# Nanobody variants against an Acetobacteraceae ABM domain-containing protein

Target sequence: MAKSLYATLKALPGKRETLRDLLTKLAGDVRVEPGCERFMVYTLASDPDLFHVEETYRNDAAFKAHMATEHGKVFNQTITPLVEGGGSEVVFLDAVI

Starting nanobody (VHH): QVQLVESGGALVQPGGSLRLSCAASGFTDEFLQERWYRQAPGKEREWVATIIIVNDVTAYEDSVKGRFTISRDDARNTVYLQMNSLKPEDTAVYYCAKQSSDSTVRDDYDSWGQGTQVTVSS

This is the structural model for those sequences.
Amino acid sequence: MAKSLYATLKALPGKRETLRDLLTKLAGDVRVEPGCERFMVYTLASDPDLFHVEETYRNDAAFKAHMATEHGKVFNQTITPLVEGGGSEVVFLDAVI
Amino acid sequence: QVQLVESGGALVQPGGSLRLSCAASGFTDEFLQERWYRQAPGKEREWVATIIIVNDVTAYEDSVKGRFTISRDDARNTVYLQMNSLKPEDTAVYYCAKQSSDSTVRDDYDSWGQGTQVTVSS
Repeated sequence: MAKSLYATLKALPGKRETLRDLLTKLAGDVRVEPGCERFMVYTLASDPDLFHVEETYRNDAAFKAHMATEHGKVFNQTITPLVEGGGSEVVFLDAVI
Repeated sequence: QVQLVESGGALVQPGGSLRLSCAASGFTDEFLQERWYRQAPGKEREWVATIIIVNDVTAYEDSVKGRFTISRDDARNTVYLQMNSLKPEDTAVYYCAKQSSDSTVRDDYDSWGQGTQVTVSS
């Protein structure tokens, strides 16, 4: 069963551009993971500091492999001074269609 | 159903230390991340600390850096907040939150329990 989620990251003041660049690089790395089906980065139209990332992985094993990647670990360490809460907020989703 | 119970809050003198605990009961699948928040009277709830389970990355709000340490005990399924060099400004109700990594369990909530009261006063 596919594993779907979204992540939210709120850039701290003055950190929007740096976070955008890091998320852009991360998207490139995640999209080549064998189990990644979707990785899309947005900001809210109403708040360009609030990043919204939509992700889908082939199954639970693919998501766990994603969580263990070196590029993911480096990203998580790098963003701690850049975002509120030191990391992303994650919500898991069930597909309706 | 996962329930979160915070404990360890107390009245303490300025400069003192406390260790808060957050225990999860019910289902205990893998967790993605664990956080502490606090809310002082008349103020908005604010983030205090985060630990990301897969890689033990920790992050802290600026006013607590160097004084507070978030940690976890996998065997007890418990997260701790060690609070040193406490100041009157740290007075608040402290809440924990845990995020499961398993989407087949309805446990990806930031529900707040009663919290645990920390009071720093002479």

The site combined a helical surface of the target, from F63 to T80, with a loop around G85 to S88 and the strand residues K3, E89, V90 and F92. The nanobody's CDR1 reached from helix to strand, CDR2 lay mainly against the helical surface, and CDR3 sat near target K3 and E89. Binder framework residue W47 rested on the target loop.

Every structure and outcome here was computed, and none of these nanobodies was made or measured. Numbering runs sequentially along each chain and follows no antibody scheme. Each candidate was compared with its parent, the best design up to that point.

## 1. Position 103 in CDR3

S to G at position 103 scored level with the parent and was not kept. The serine only grazed target F92, as did the glycine, which suggested that the hydroxyl added little.

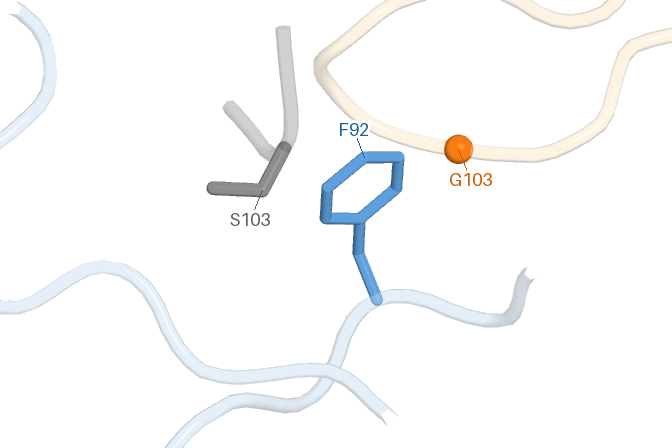
S to G at position 103 beside target F92, with the old binder laid onto the new pose, the old side chain gray, the new residue orange and the target blue. In every panel, a dashed line is a polar contact in that particular model; a bond that most other predictions lack is treated as absent in the text.

## 2. Positions 101 and 103 in CDR3

S to G at both positions 101 and 103 scored below the parent. The backbone of binder S101 had hydrogen-bonded to target K3, but the mutant could not be placed reliably. Since the mutation at 103 was tolerated alone, the cost probably came from 101 or from the pairing. Glycine can still form a backbone hydrogen bond, but it may have left the loop too flexible.

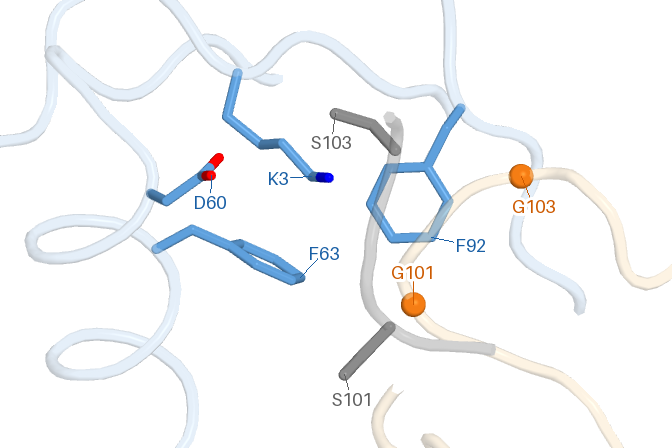
S to G at positions 101 and 103, with target K3, D60, F63 and F92.

## 3. Positions 33 and 35 in CDR1

Q to S at position 33, together with R to Y at position 35, scored far below the parent. Both original residues had hydrogen-bonded to the backbone of target S88, and binder R35 had formed a salt bridge with target E89. No dependable pose emerged for the mutant. Serine's shorter reach and tyrosine's lack of positive charge were both plausible causes, and this candidate could not separate them.

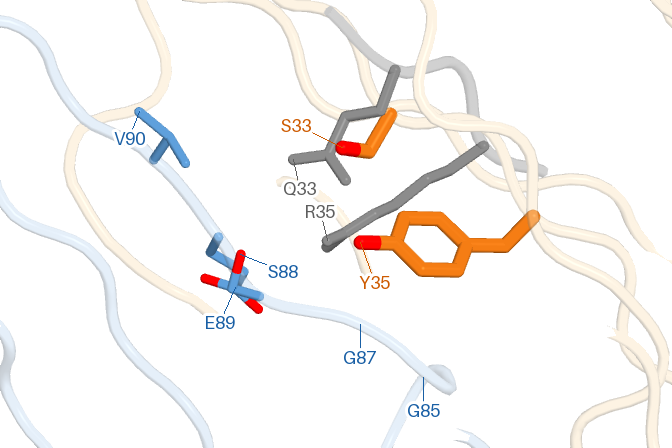
Q to S at position 33 and R to Y at position 35, with target G85, G87, S88, E89 and V90.

## 4. Positions 30 and 32 in CDR1

Combining E to D at position 30 with L to N at position 32 gave a candidate that scored below the parent. Binder E30 had formed a salt bridge with target K64, while binder L32 lay against target M67 and V90. The new binding geometry was uncertain. Aspartate keeps the charge but shortens its reach, and asparagine brings a polar amide to a nonpolar surface, so either could have contributed.

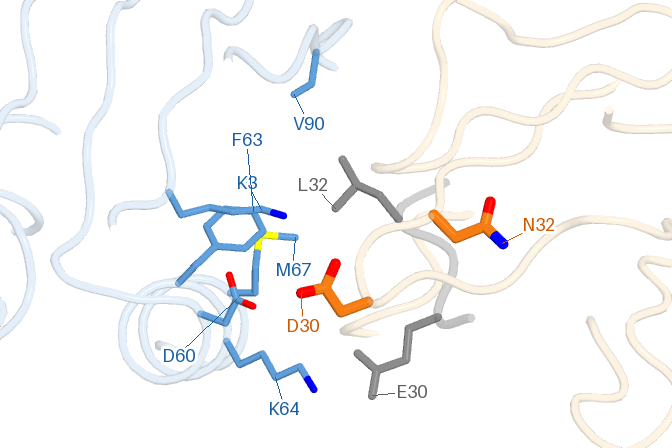
E to D at position 30 and L to N at position 32, with target residues including K64, M67 and V90.

## 5. Positions 52 and 101 in CDR2 and CDR3

With I to L at position 52 and S to Q at position 101, the candidate scored about the same as the parent, which stayed in place. Leucine rested on target N76 as its isomer had. Glutamine preserved the backbone hydrogen bond to target K3 and added contact with target F63, but the pair brought no net gain.

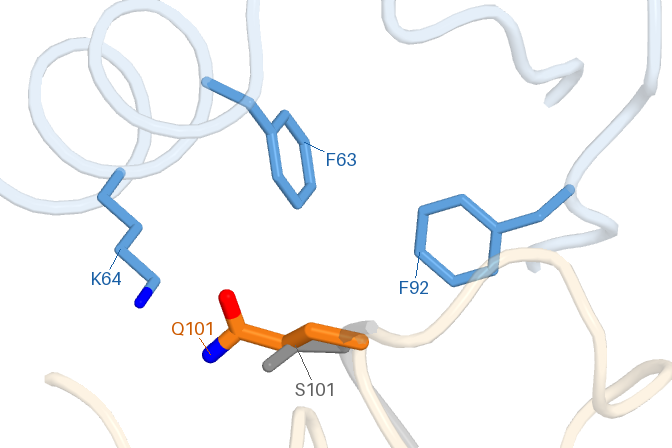
S to Q at position 101, with target F63, K64 and F92.

## 6. Position 110 in CDR3

D to N at position 110 left the score essentially unchanged and was not adopted. The aspartate had placed a negative charge near that of target E89, whereas the neutral asparagine made no lasting target contact. Removing the possible repulsion was apparently not enough to help.

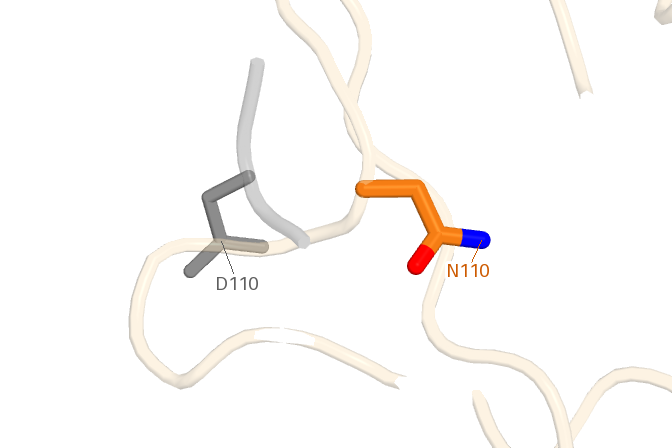
D to N at position 110, with the old binder laid onto the new pose and no target residue near enough to draw.

## 7. Position 32 in CDR1

On its own, L to N at position 32 scored far below the parent. Leucine's packing against target M67 and V90 gave way to an unresolved pose. The two side chains are similar in size, so the loss of hydrophobic character was the likely cause. The contacts did not explain why candidate 4, which included this mutation, lost less.

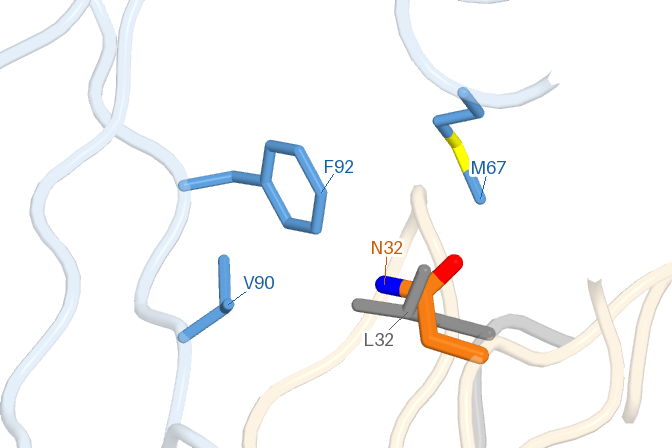
L to N at position 32, with target M67, V90 and F92.

## 8. Positions 52 and 54 in CDR2

I to H at position 52 plus V to F at position 54 scored on a par with the parent, and neither was carried forward. Histidine only brushed target N76, where isoleucine had packed. The larger phenylalanine kept valine's contact with target M67 and also reached target K64. A loss and a gain may have cancelled, or neither may have mattered much.

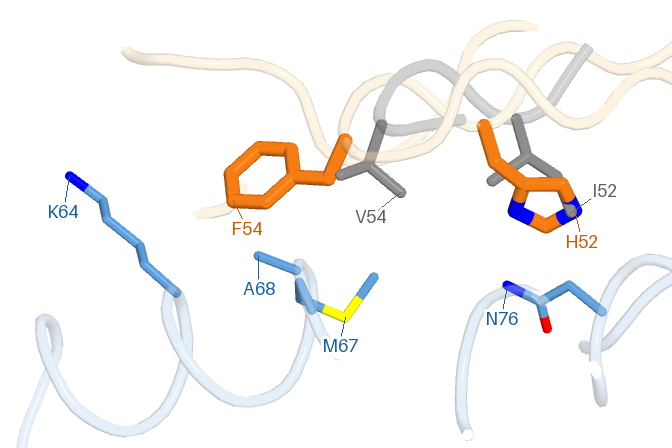
I to H at position 52 and V to F at position 54, with target K64, M67, A68 and N76.

## 9. Position 32 in CDR1

The candidate carrying L to R at position 32 scored below the parent. Leucine had sat against target M67 and V90, while the arginine variant had no trustworthy placement. Those nonpolar side chains offer nothing to balance a positive charge, which probably made arginine costly to bury.

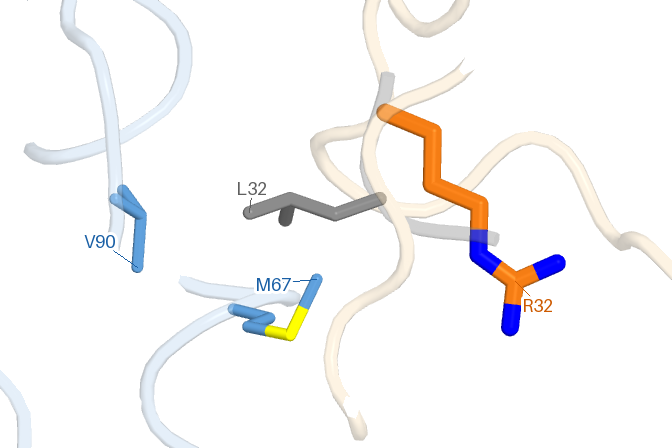
L to R at position 32, with target M67 and V90.

## 10. Position 32 in CDR1

L to W at position 32 scored below the parent. Tryptophan is largely hydrophobic, yet no well-defined arrangement replaced leucine's fit against target M67 and V90. Taken with the asparagine and arginine results, this suggested that the patch selected for size and shape as well as nonpolar character.

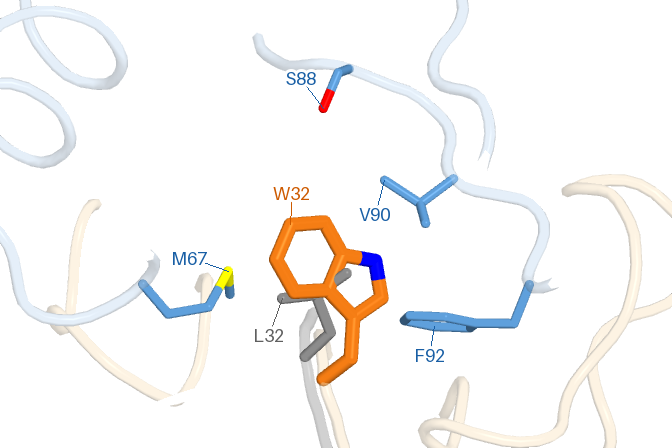
L to W at position 32, with target M67, S88, V90 and F92.

## 11. Position 35 in CDR1

R to K at position 35 roughly matched the parent's score, and arginine was retained. Lysine kept the salt bridge with target E89 but lost the hydrogen bond to the backbone of target S88. That bond therefore seemed dispensable, at least while the charge pairing remained.

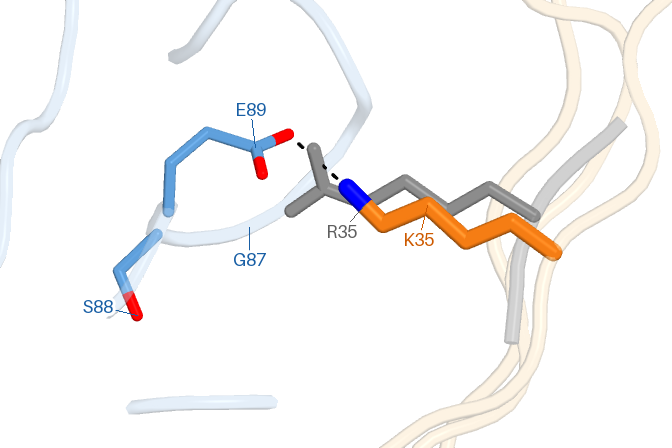
R to K at position 35, with target G87, S88 and E89.

## 12. Positions 101 and 110 in CDR3

S to I at position 101, made alongside D to Y at position 110, scored far above the parent, and this candidate became the new parent. Isoleucine kept the backbone hydrogen bond to target K3 and added packing against target F63, M67 and F92, a nonpolar group well suited to a branched hydrocarbon. Tyrosine removed the negative charge near target E89 and touched that residue only lightly. The added packing was a plausible explanation, especially as neutralizing position 110 had not helped in candidate 6, but the gain belonged to the pair.

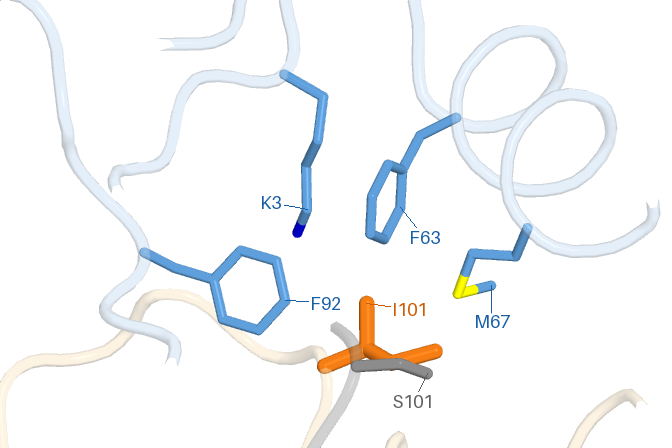
S to I at position 101, with target K3, F63, M67 and F92.

## 13. Position 55 in CDR2

N to Q at position 55 scored above the parent and was carried forward. Like asparagine, glutamine lay against target K73, but it also hydrogen-bonded to target N76 and to the backbone of target M67. Its extra methylene probably brought the amide within reach of these partners. The gain came even though binder I101 lost its contact with target M67.

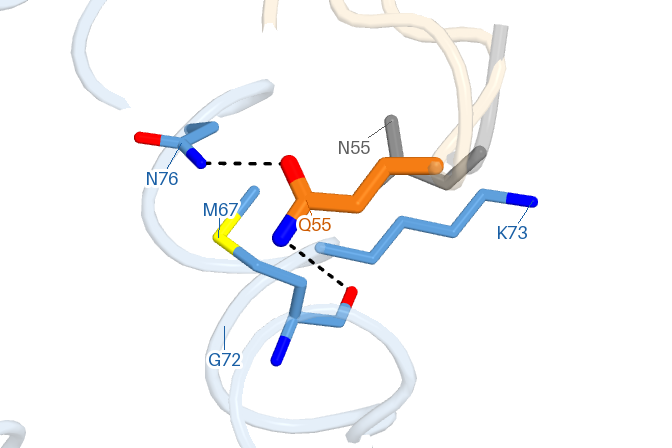
N to Q at position 55, with target M67, G72, K73 and N76.

## 14. Position 101 in CDR3

After I to A at position 101, the design scored below the parent, so isoleucine stayed. Alanine maintained the backbone hydrogen bond to target K3 but no longer reached target F63. This single mutation showed that the isoleucine side chain contributed, most likely through nonpolar packing.

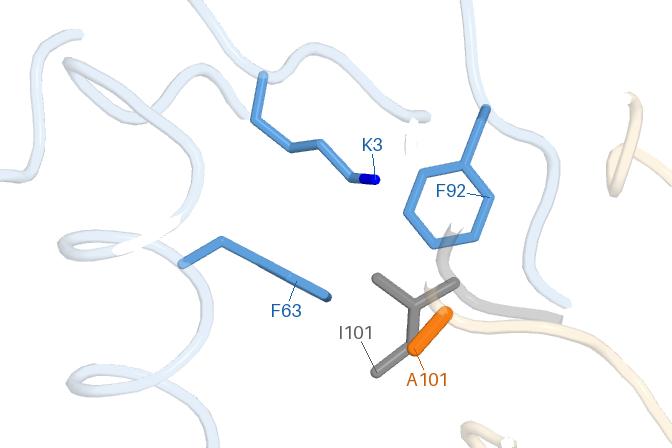
I to A at position 101, with target K3, F63 and F92.

## 15. Positions 53 and 56 in CDR2

Together, I to V at position 53 and D to G at position 56 scored above the parent, and both were kept. Neither position engaged the target consistently before or after, so the contacts did not explain the gain. An effect on the shape of CDR2 was possible, but neither mutation was examined alone.

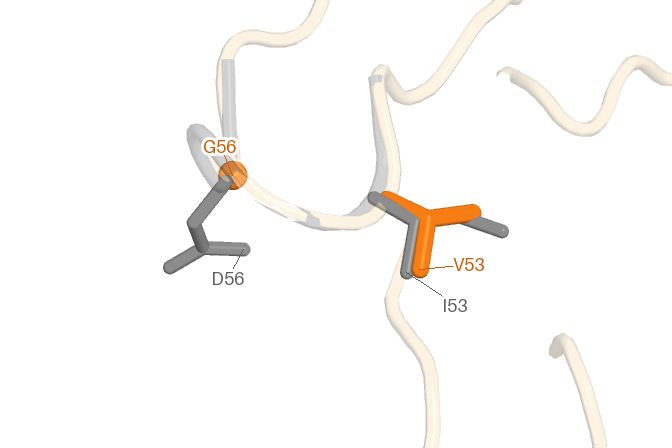
I to V at position 53 and D to G at position 56, with no target residue near enough to draw.

## 16. Position 55 in CDR2

Q to D at position 55 scored below the parent and was dropped. Aspartate still lay against target K73 and hydrogen-bonded to target N76, but the bond to the backbone of target M67 disappeared. Being shorter and lacking an amide donor, it probably could not bridge the same partners. Elsewhere, binder V54 and I101 gained contact with target M67, and binder D102 formed a salt bridge with target K3, without making up the difference.

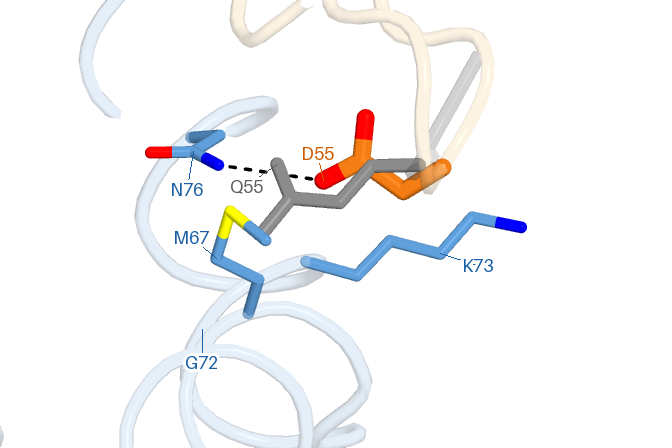
Q to D at position 55, with target M67, G72, K73 and N76.

## The resulting design

Candidate 15 was the best overall, scoring far above the start with a confidently predicted interface. It carried I to V at position 53, N to Q at position 55, D to G at position 56, S to I at position 101 and D to Y at position 110.

Final sequence: QVQLVESGGALVQPGGSLRLSCAASGFTDEFLQERWYRQAPGKEREWVATIIVVQGVTAYEDSVKGRFTISRDDARNTVYLQMNSLKPEDTAVYYCAKQSIDSTVRDDYYSWGQGTQVTVSS

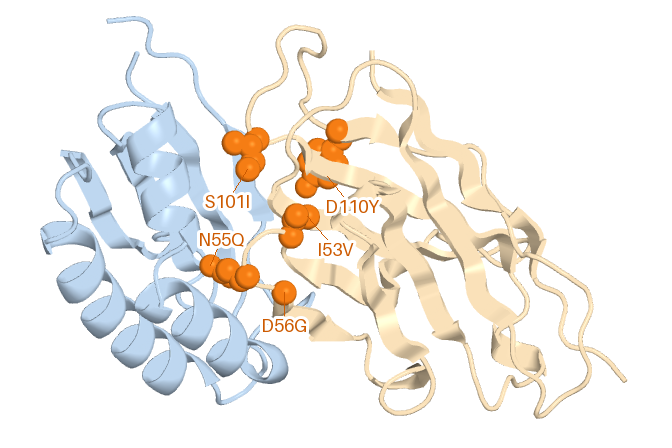
The whole final complex, with the target pale blue, the binder pale orange and the side chains that differ from the start as orange spheres.

## What this target wants from a binder

The predictions favored medium-sized aliphatic side chains against the target's nonpolar patch of F63, M67, V90 and F92, namely leucine at binder position 32 and isoleucine at 101. Around that patch, they favored glutamine at binder position 55, long enough to link target N76 with the M67 backbone. Either arginine or lysine at binder position 35 supplied a positive partner for target E89.

Supporting contacts in the final model came from binder E30 with target K64, binder W47 with target G85, and binder I52, V54, V57 and A59 along the helical surface. Binder Q99 hydrogen-bonded to the backbone of target V90, and binder Y109 lay against target F92. Binder Y110 was favored in company with I101, and V53 with G56, so the individual worth of positions 53, 56 and 110 remained open.

The predictions argued against polar, charged or oversized replacements at binder position 32, alanine at 101, paired glycines at 101 and 103, shorter side chains at 55, and serine at 33 combined with tyrosine at 35.